# Reshaping a minibinder against a Fis family regulator

An aspartate stands out on one helix of this target, its negative charge set among valine, leucine and isoleucine side chains. The target is a Fis family transcriptional regulator from Caballeronia, possibly a single domain of it.

Target sequence: MGLQSRLAFEAVLHGKASRRDVLGVVQATLLTGFITEAGHGLLELGFIRQVEDEVLSILHSGEKDATWEFSEALLTSLRQIINEHDRQLRETRLGIVIAAVQKLDRRIASSSSKLSAA

Starting binder, 80 residues: MSLREILEKFVEENIKTMSPQELAVDLIYIYFTYLYDIEDDDDDDDDESKRRKEAAKEVRKVLNKLYKIFEELEEEEEAQ

Computed backbone of the complex, before any changes:
């Protein structure tokens, strides 16, 4: 039983990240943030927001350069977020998780629109 | 293999061993990963591009049905 976000993070840790893996890490980070906003997080929201900005920057620049490099500091931060993500999925009731998934769905739809406009 | 077939197989293999929360999150991850792959080929205005767009619509419908199923499971758990 693989967790898709954990598998994507492992690929990043081993320096073998594809665009798909980076996207998985971005999605896990955003979802962690949405669940934390809903009152079910142990990490500071500002910390999560900073990591979100960093991984989105890597995704956008990597789409141009095909380069997916993560600093050691960012990898340490992402490990904390992925561990928090796993905890949230174990301990947060389904309705809260589904609402966060729907927020992610809308966020991705919005980003597609902006990318097309550029 | 179509996105619909991938999602159905994933659900069949994991529904007895994964929590509904984990299943929901993994399905949305697969959906968005596939959606981005479709957008990379949008310059091909042929039958392949049309098939990919129709596949994305079908995956969205599957996701919407699963959201409703998961919400119903949550209500049953709260009633217990």
């Amino acid at each position: 039983m693989g967790l898709q976000s954990r598998l994507a993070f492992e690929a990043v840790l081993h320096g073998k990240a594809s665009r798909r893996d980076v996207l998985g890490v971005v999605q896990a980070t955003l979802l962690t943030g949405f669940i934390t906003e809903a009152g079910h997080g142990l990490l500071e929201l500002g910390f999560i927001r900073q990591v979100e900005d960093e991984v989105l920057s890597i995704l956008h620049s990597g789409e141009k350069d095909a380069t997916w490099e993560f600093s050691e500091a960012l990898l340490t931060s992402l490990r904390q977020i992925i561990n928090e993500h796993d905890r949230q999925l174990r301990e947060t009731r389904l309705g809260i998780v589904i609402a966060a998934v729907q927020k992610l769905d809308r966020r991705i739809a919005s980003s597609s629109s902006k990318l097309s406009a550029a | 293999m179509s996105l619909r077939e991938i999602l159905e197989k994933f659900v069949e293999e994991n529904i007895k061993t994964m929590s509904p929360q984990e299943l929901a999150v993994d399905l949305i991850y697969i959906y968005f990963t596939y959606l981005y792959d479709i957008e990379d080929d949008d310059d091909d205005d042929d039958d392949e591009s049309k098939r990919r767009k129709e596949a994305a619509k079908e995956v969205r419908k599957v996701l919407n049905k699963l959201y409703k199923i998961f919400e119903e499971l949550e209500e049953e758990e709260e009633a217990q």

All structures and binding changes here were computed, and none was checked by measurement.

The binder began with its second and third helices against the target, where binder R60 formed a salt bridge with that aspartate, D105. Each design was compared with the baseline, the best design up to that point.

## S19V + E39R

The loop swaps S19V + E39R left predicted affinity about the same. Binder V19, like the serine, only grazed target L89. R39 reached target S112, whereas the glutamate had no steady partner, but this brought no net gain. Neither swap was kept.

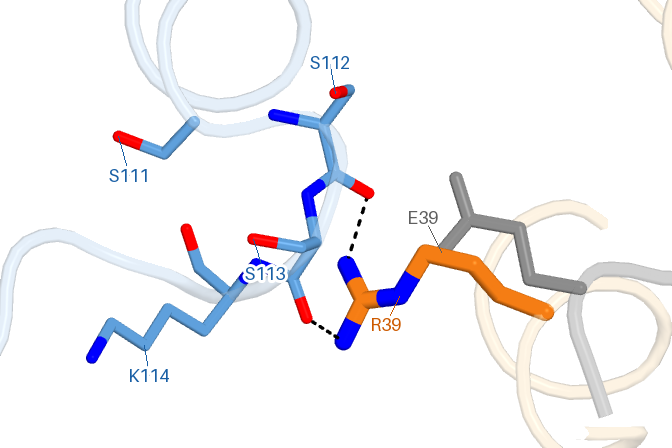
E39R near target S111 to K114, with the old side chain gray, the new one orange and target residues blue. Only one of the repeated predictions is pictured each time, with dashes for its possible hydrogen bonds; the text counts only contacts that most of the models share.

## Y31F + E74D

Y31F + E74D came out ahead in the prediction and became the baseline. On helix 3, the shorter D74 preserved the salt bridge to target R93 and added a hydrogen bond to the backbone of target G95. Binder position 31, on helix 2, had no steady target contact before or after. The new bond may have helped, but neither swap was tested alone.

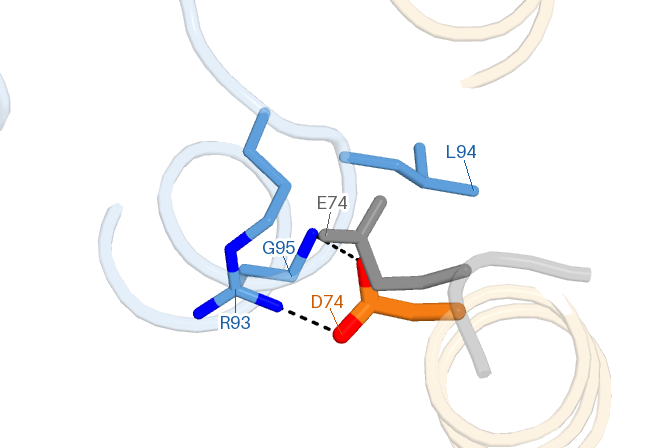
E74D beside target R93, L94 and G95.

## Y36M

Y36M was expected to reduce affinity sharply and was discarded. The helix 2 tyrosine had rested against target R19, L23 and L115 and hydrogen-bonded to target E63. Methionine offers neither a ring nor a hydroxyl, which may explain why no reliable binding pose emerged.

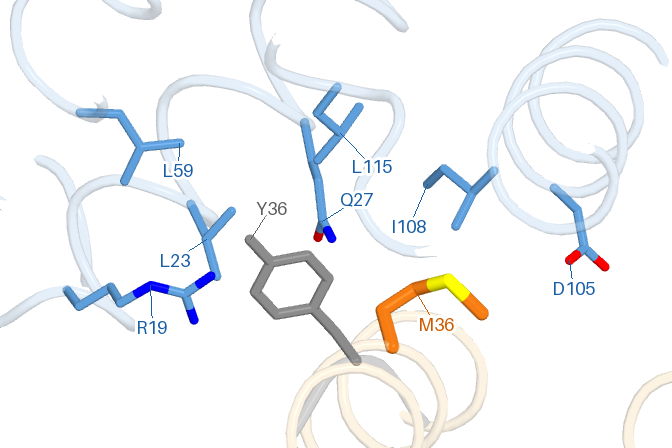
Y36M with target residues including R19, L23 and L115.

## A24E

A24E fell far behind in the prediction, and the complex could not be modelled with confidence. The helix 2 alanine had lain just within reach of target L94 and I98. A larger, charged side chain probably fitted poorly beside these hydrophobic residues, and the alanine stayed.

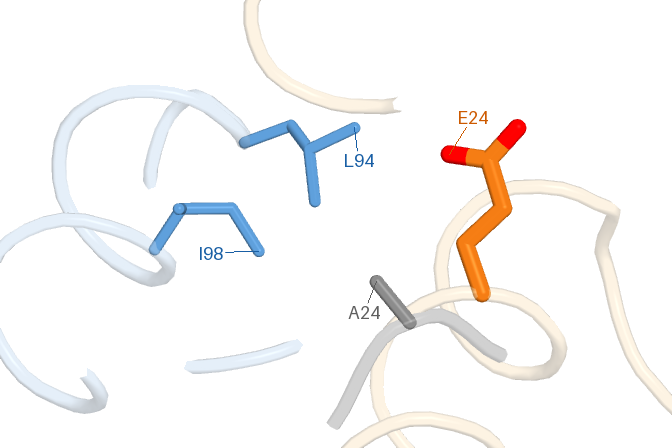
A24E next to target L94 and I98.

## I6Q + Y29W

I6Q + Y29W performed about as well as the baseline in silico and was not adopted. Binder position 6, on helix 1, stayed clear of the target. On helix 2, Y29 had touched target Q27 and L31, while the larger W29 met target Q4 and G24. The salt bridge from binder D37 to target R20 disappeared, so contacts shifted without an overall benefit.

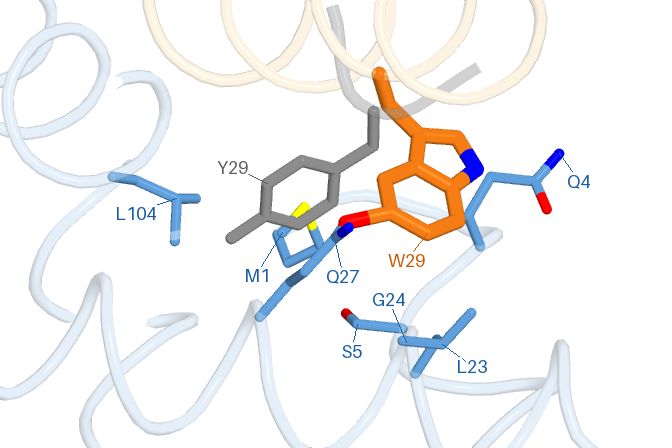
Y29W among target residues including Q4, G24 and Q27.

## F32K

Predicted affinity decreased steeply with F32K, which was rejected. The helix 2 ring had nestled among target Q27, V101, L104, D105 and I108. Lysine formed a salt bridge with D105 but gave up the other contacts, suggesting that one charge pair could not replace broad hydrophobic packing.

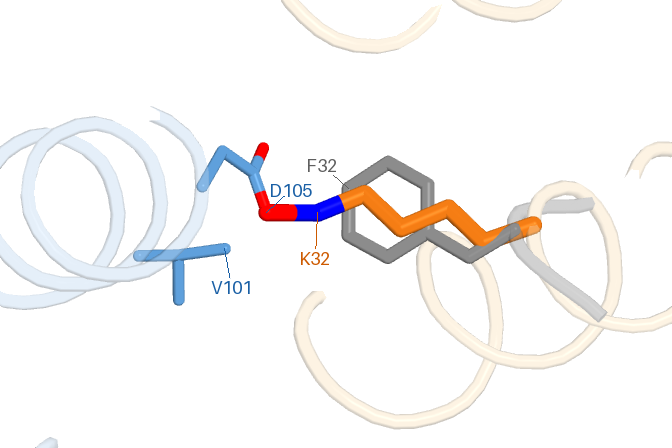
F32K near target V101 and D105, with the old binder laid onto the new pose.

## D40W + Y67S

D40W + Y67S underperformed badly in silico, yielded no dependable pose and was dropped. Binder D40, in a loop, had formed a salt bridge with target R19, though it also lay near the like-charged target E63. On helix 3, Y67 had contacted target Q102 and hydrogen-bonded to target D105. Tryptophan lacks the charge and serine lacks the reach, so either could have been responsible.

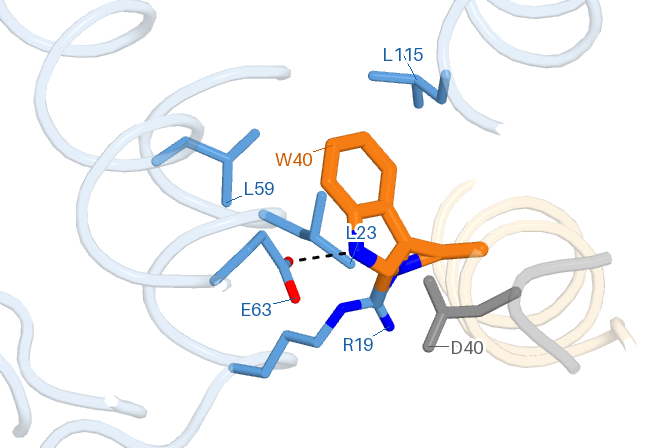
D40W with target residues including R19 and E63.

## I28Q

I28Q was predicted to diminish binding, so the baseline stood. Glutamine at this helix 2 position still touched target V101, as isoleucine had, but binder F32 lost V101 and binder Y29 lost target L31. In this setting, a polar side chain seemingly loosened the packing despite new backbone hydrogen bonds nearby.

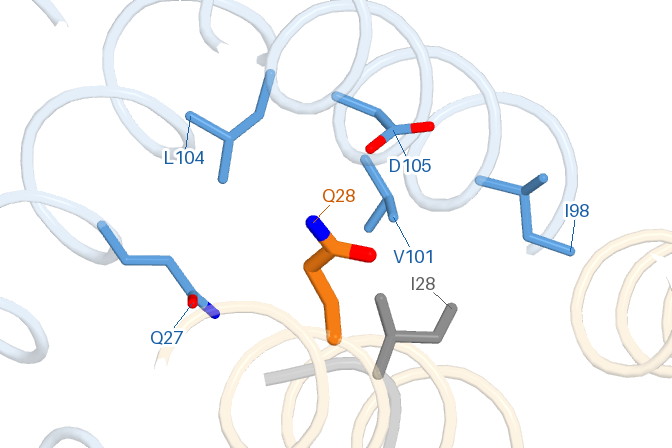
I28Q beside target Q27, V101 and D105.

## L73I + E78R

Predicted affinity increased with L73I + E78R, and both helix 3 swaps were carried forward. Binder I73 settled against target L94, which the leucine had only brushed. R78 lay against target R93, replacing a salt bridge with a pairing of like charges. Better packing may have outweighed the repulsion, but the separate contributions remained unknown.

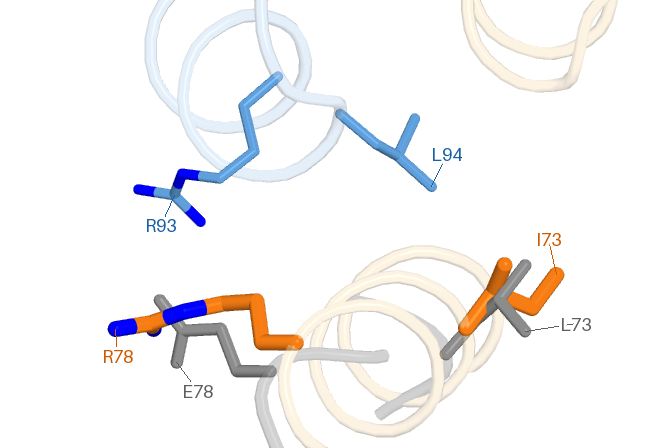
E78R and L73I with target R93 and L94.

## T33Q + L63H

T33Q + L63H came out far behind in the prediction and was set aside. On helix 2, Q33 kept the threonine's contact with target R20 and added a hydrogen bond to its backbone. On helix 3, H63 skimmed target D105, just as the leucine had. Binder F32 lost target V101, but the contacts did not account for so large a drop.

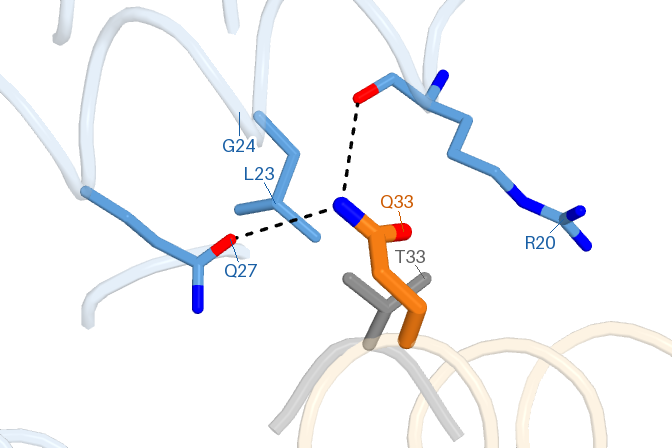
T33Q near target R20, L23, G24 and Q27.

## I28Q + Y67F

I28Q + Y67F was expected to reduce affinity and was not retained. Binder Q28 again touched target V101. F67 stayed against target V101 and Q102 but, lacking a hydroxyl, lost the hydrogen bond to target D105. Since I28Q alone had already lowered predicted affinity, the cost of that bond was unclear.

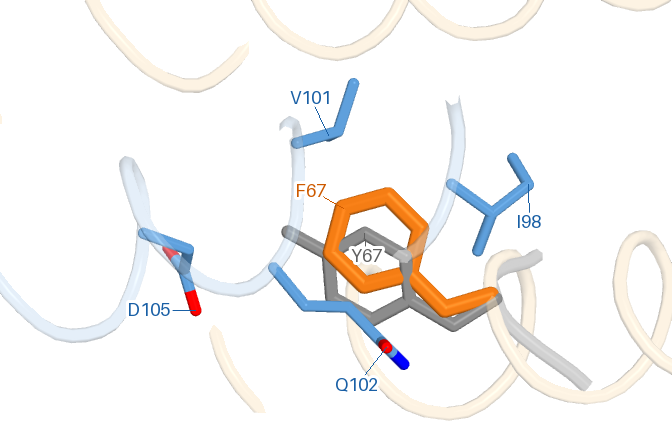
Y67F alongside target I98, V101, Q102 and D105.

## Q21E + E22D

The helix 2 swaps Q21E + E22D were predicted to diminish binding greatly and were discarded. Binder Q21 had packed against target L89, L94 and V97 and hydrogen-bonded to the backbone of target T92. E21 kept only L94, while D22 preserved the glutamate's contacts with target M1. The likelier culprit was E21, which put a charge in hydrophobic surroundings and lacked the amide's hydrogen-bond donor.

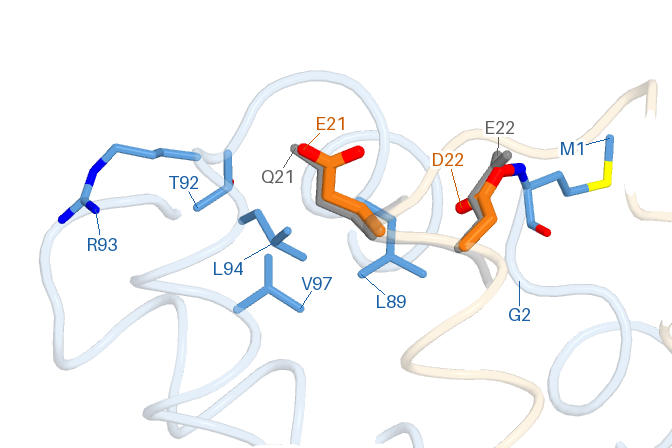
Q21E and E22D with target residues including M1, L89, T92, L94 and V97.

## R60L + Y67D

With R60L + Y67D, predicted affinity fell sharply and no convincing pose was found. These helix 3 swaps removed both a salt bridge and a hydrogen bond to target D105. Binder D67 also placed a negative charge where it might repel that aspartate. The baseline was unchanged.

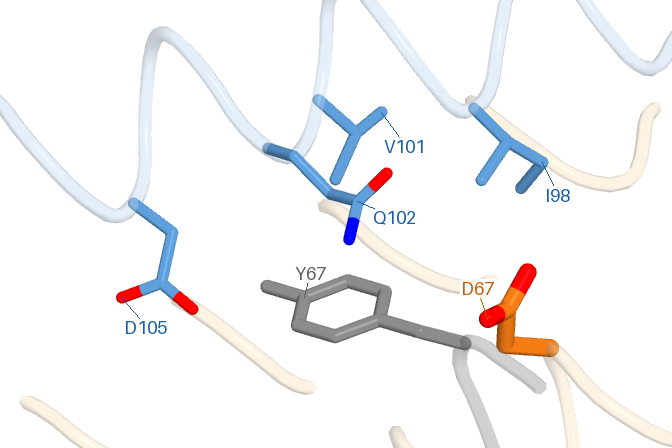
Y67D near target V101, Q102 and D105, with the variant laid onto the earlier design's pose.

## E22F

E22F outperformed the baseline in silico and replaced it. The glutamate had contacted target M1, whereas the ring lay against target D86, L89 and R90. As the only swap, it earned the credit, probably by covering the leucine and the nonpolar stems of the charged residues.

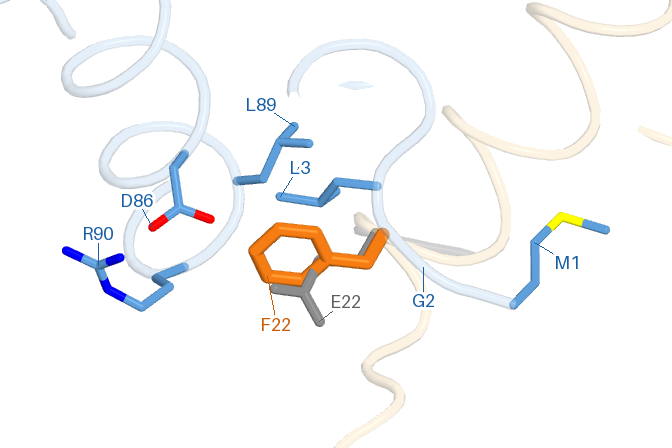
E22F with target M1, D86, L89 and R90.

## F22Y + I28Q

F22Y + I28Q was predicted to boost binding and became the baseline. Binder Y22 kept the ring's contacts, reached target L3 and hydrogen-bonded to the side chain and backbone of target D86. Binder Q28 still touched target V101 but now hydrogen-bonded to target Q27 and D105. Either the glutamine fitted better on this baseline, or the tyrosine more than covered its cost.

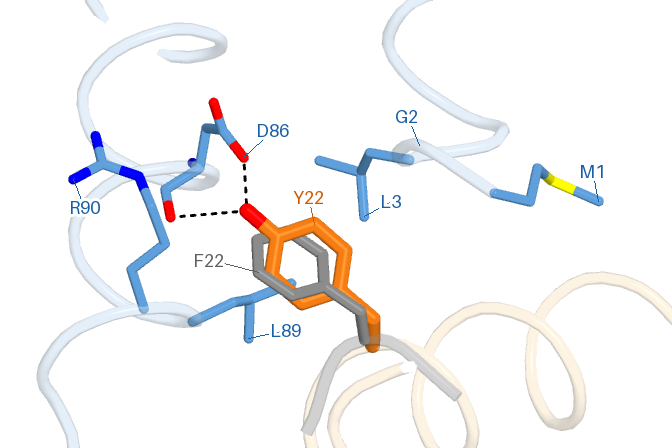
F22Y among target L3, D86, L89 and R90.

## Q21N + Y36M

Q21N + Y36M underperformed by a wide margin in silico and was rejected. Binder N21 retained the glutamine's partners and added a hydrogen bond to the backbone of target L89. M36 still touched target L23 and K114 but lost target L59 and the hydrogen bond to target E63. Its earlier result made Y36M the main suspect, though Q21N was never tested alone.

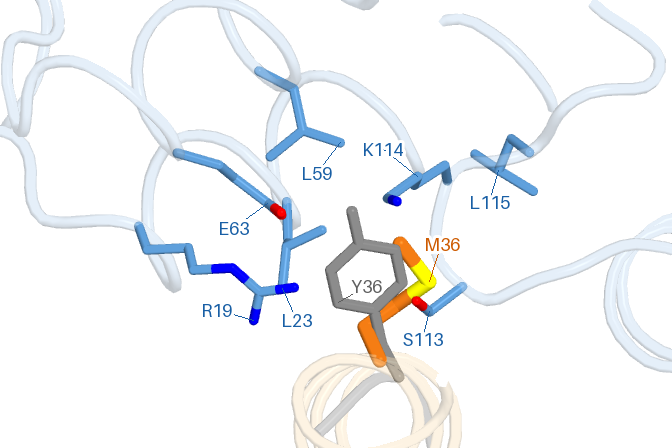
Y36M with target residues including L23, L59, E63 and K114.

## The resulting binder

The best design overall carried E22Y + I28Q + Y31F + L73I + E74D + E78R. It came out far ahead of the start in the prediction, with a confidently modelled interface.

Final sequence: MSLREILEKFVEENIKTMSPQYLAVDLQYIFFTYLYDIEDDDDDDDDESKRRKEAAKEVRKVLNKLYKIFEEIDEEERAQ

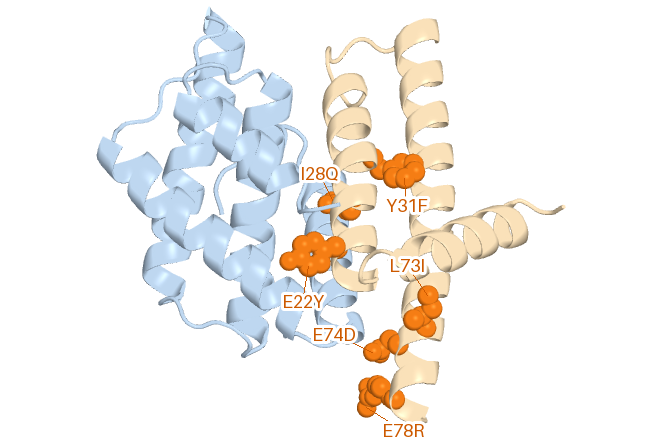
The final complex, with the target pale blue, the binder pale orange and side chains that differ from the start as orange spheres.

## What this target wants

The predictions favored aromatic side chains along binder helix 2. Position 22 suited a ring over target L89, with tyrosine also bonding to target D86. Position 32 suited phenylalanine near target Q27 and I108, and position 36 suited a tyrosine reaching target E63. The models also supported a neutral glutamine at binder position 21 and a small alanine at 24. Glutamine at 28 was favored only in a design that also had Y22.

On helix 3, the favored designs kept binder R60 and Y67 as partners for target D105, and placed binder F70 and I73 against target L94. Binder D74 met target R93 and the G95 backbone.

The predictions argued against charges at the hydrophobic contacts of binder positions 21, 24 and 32, against methionine at 36, and against stripping target D105 of its partners. New polar bonds seemed most useful when the packing around them was largely preserved.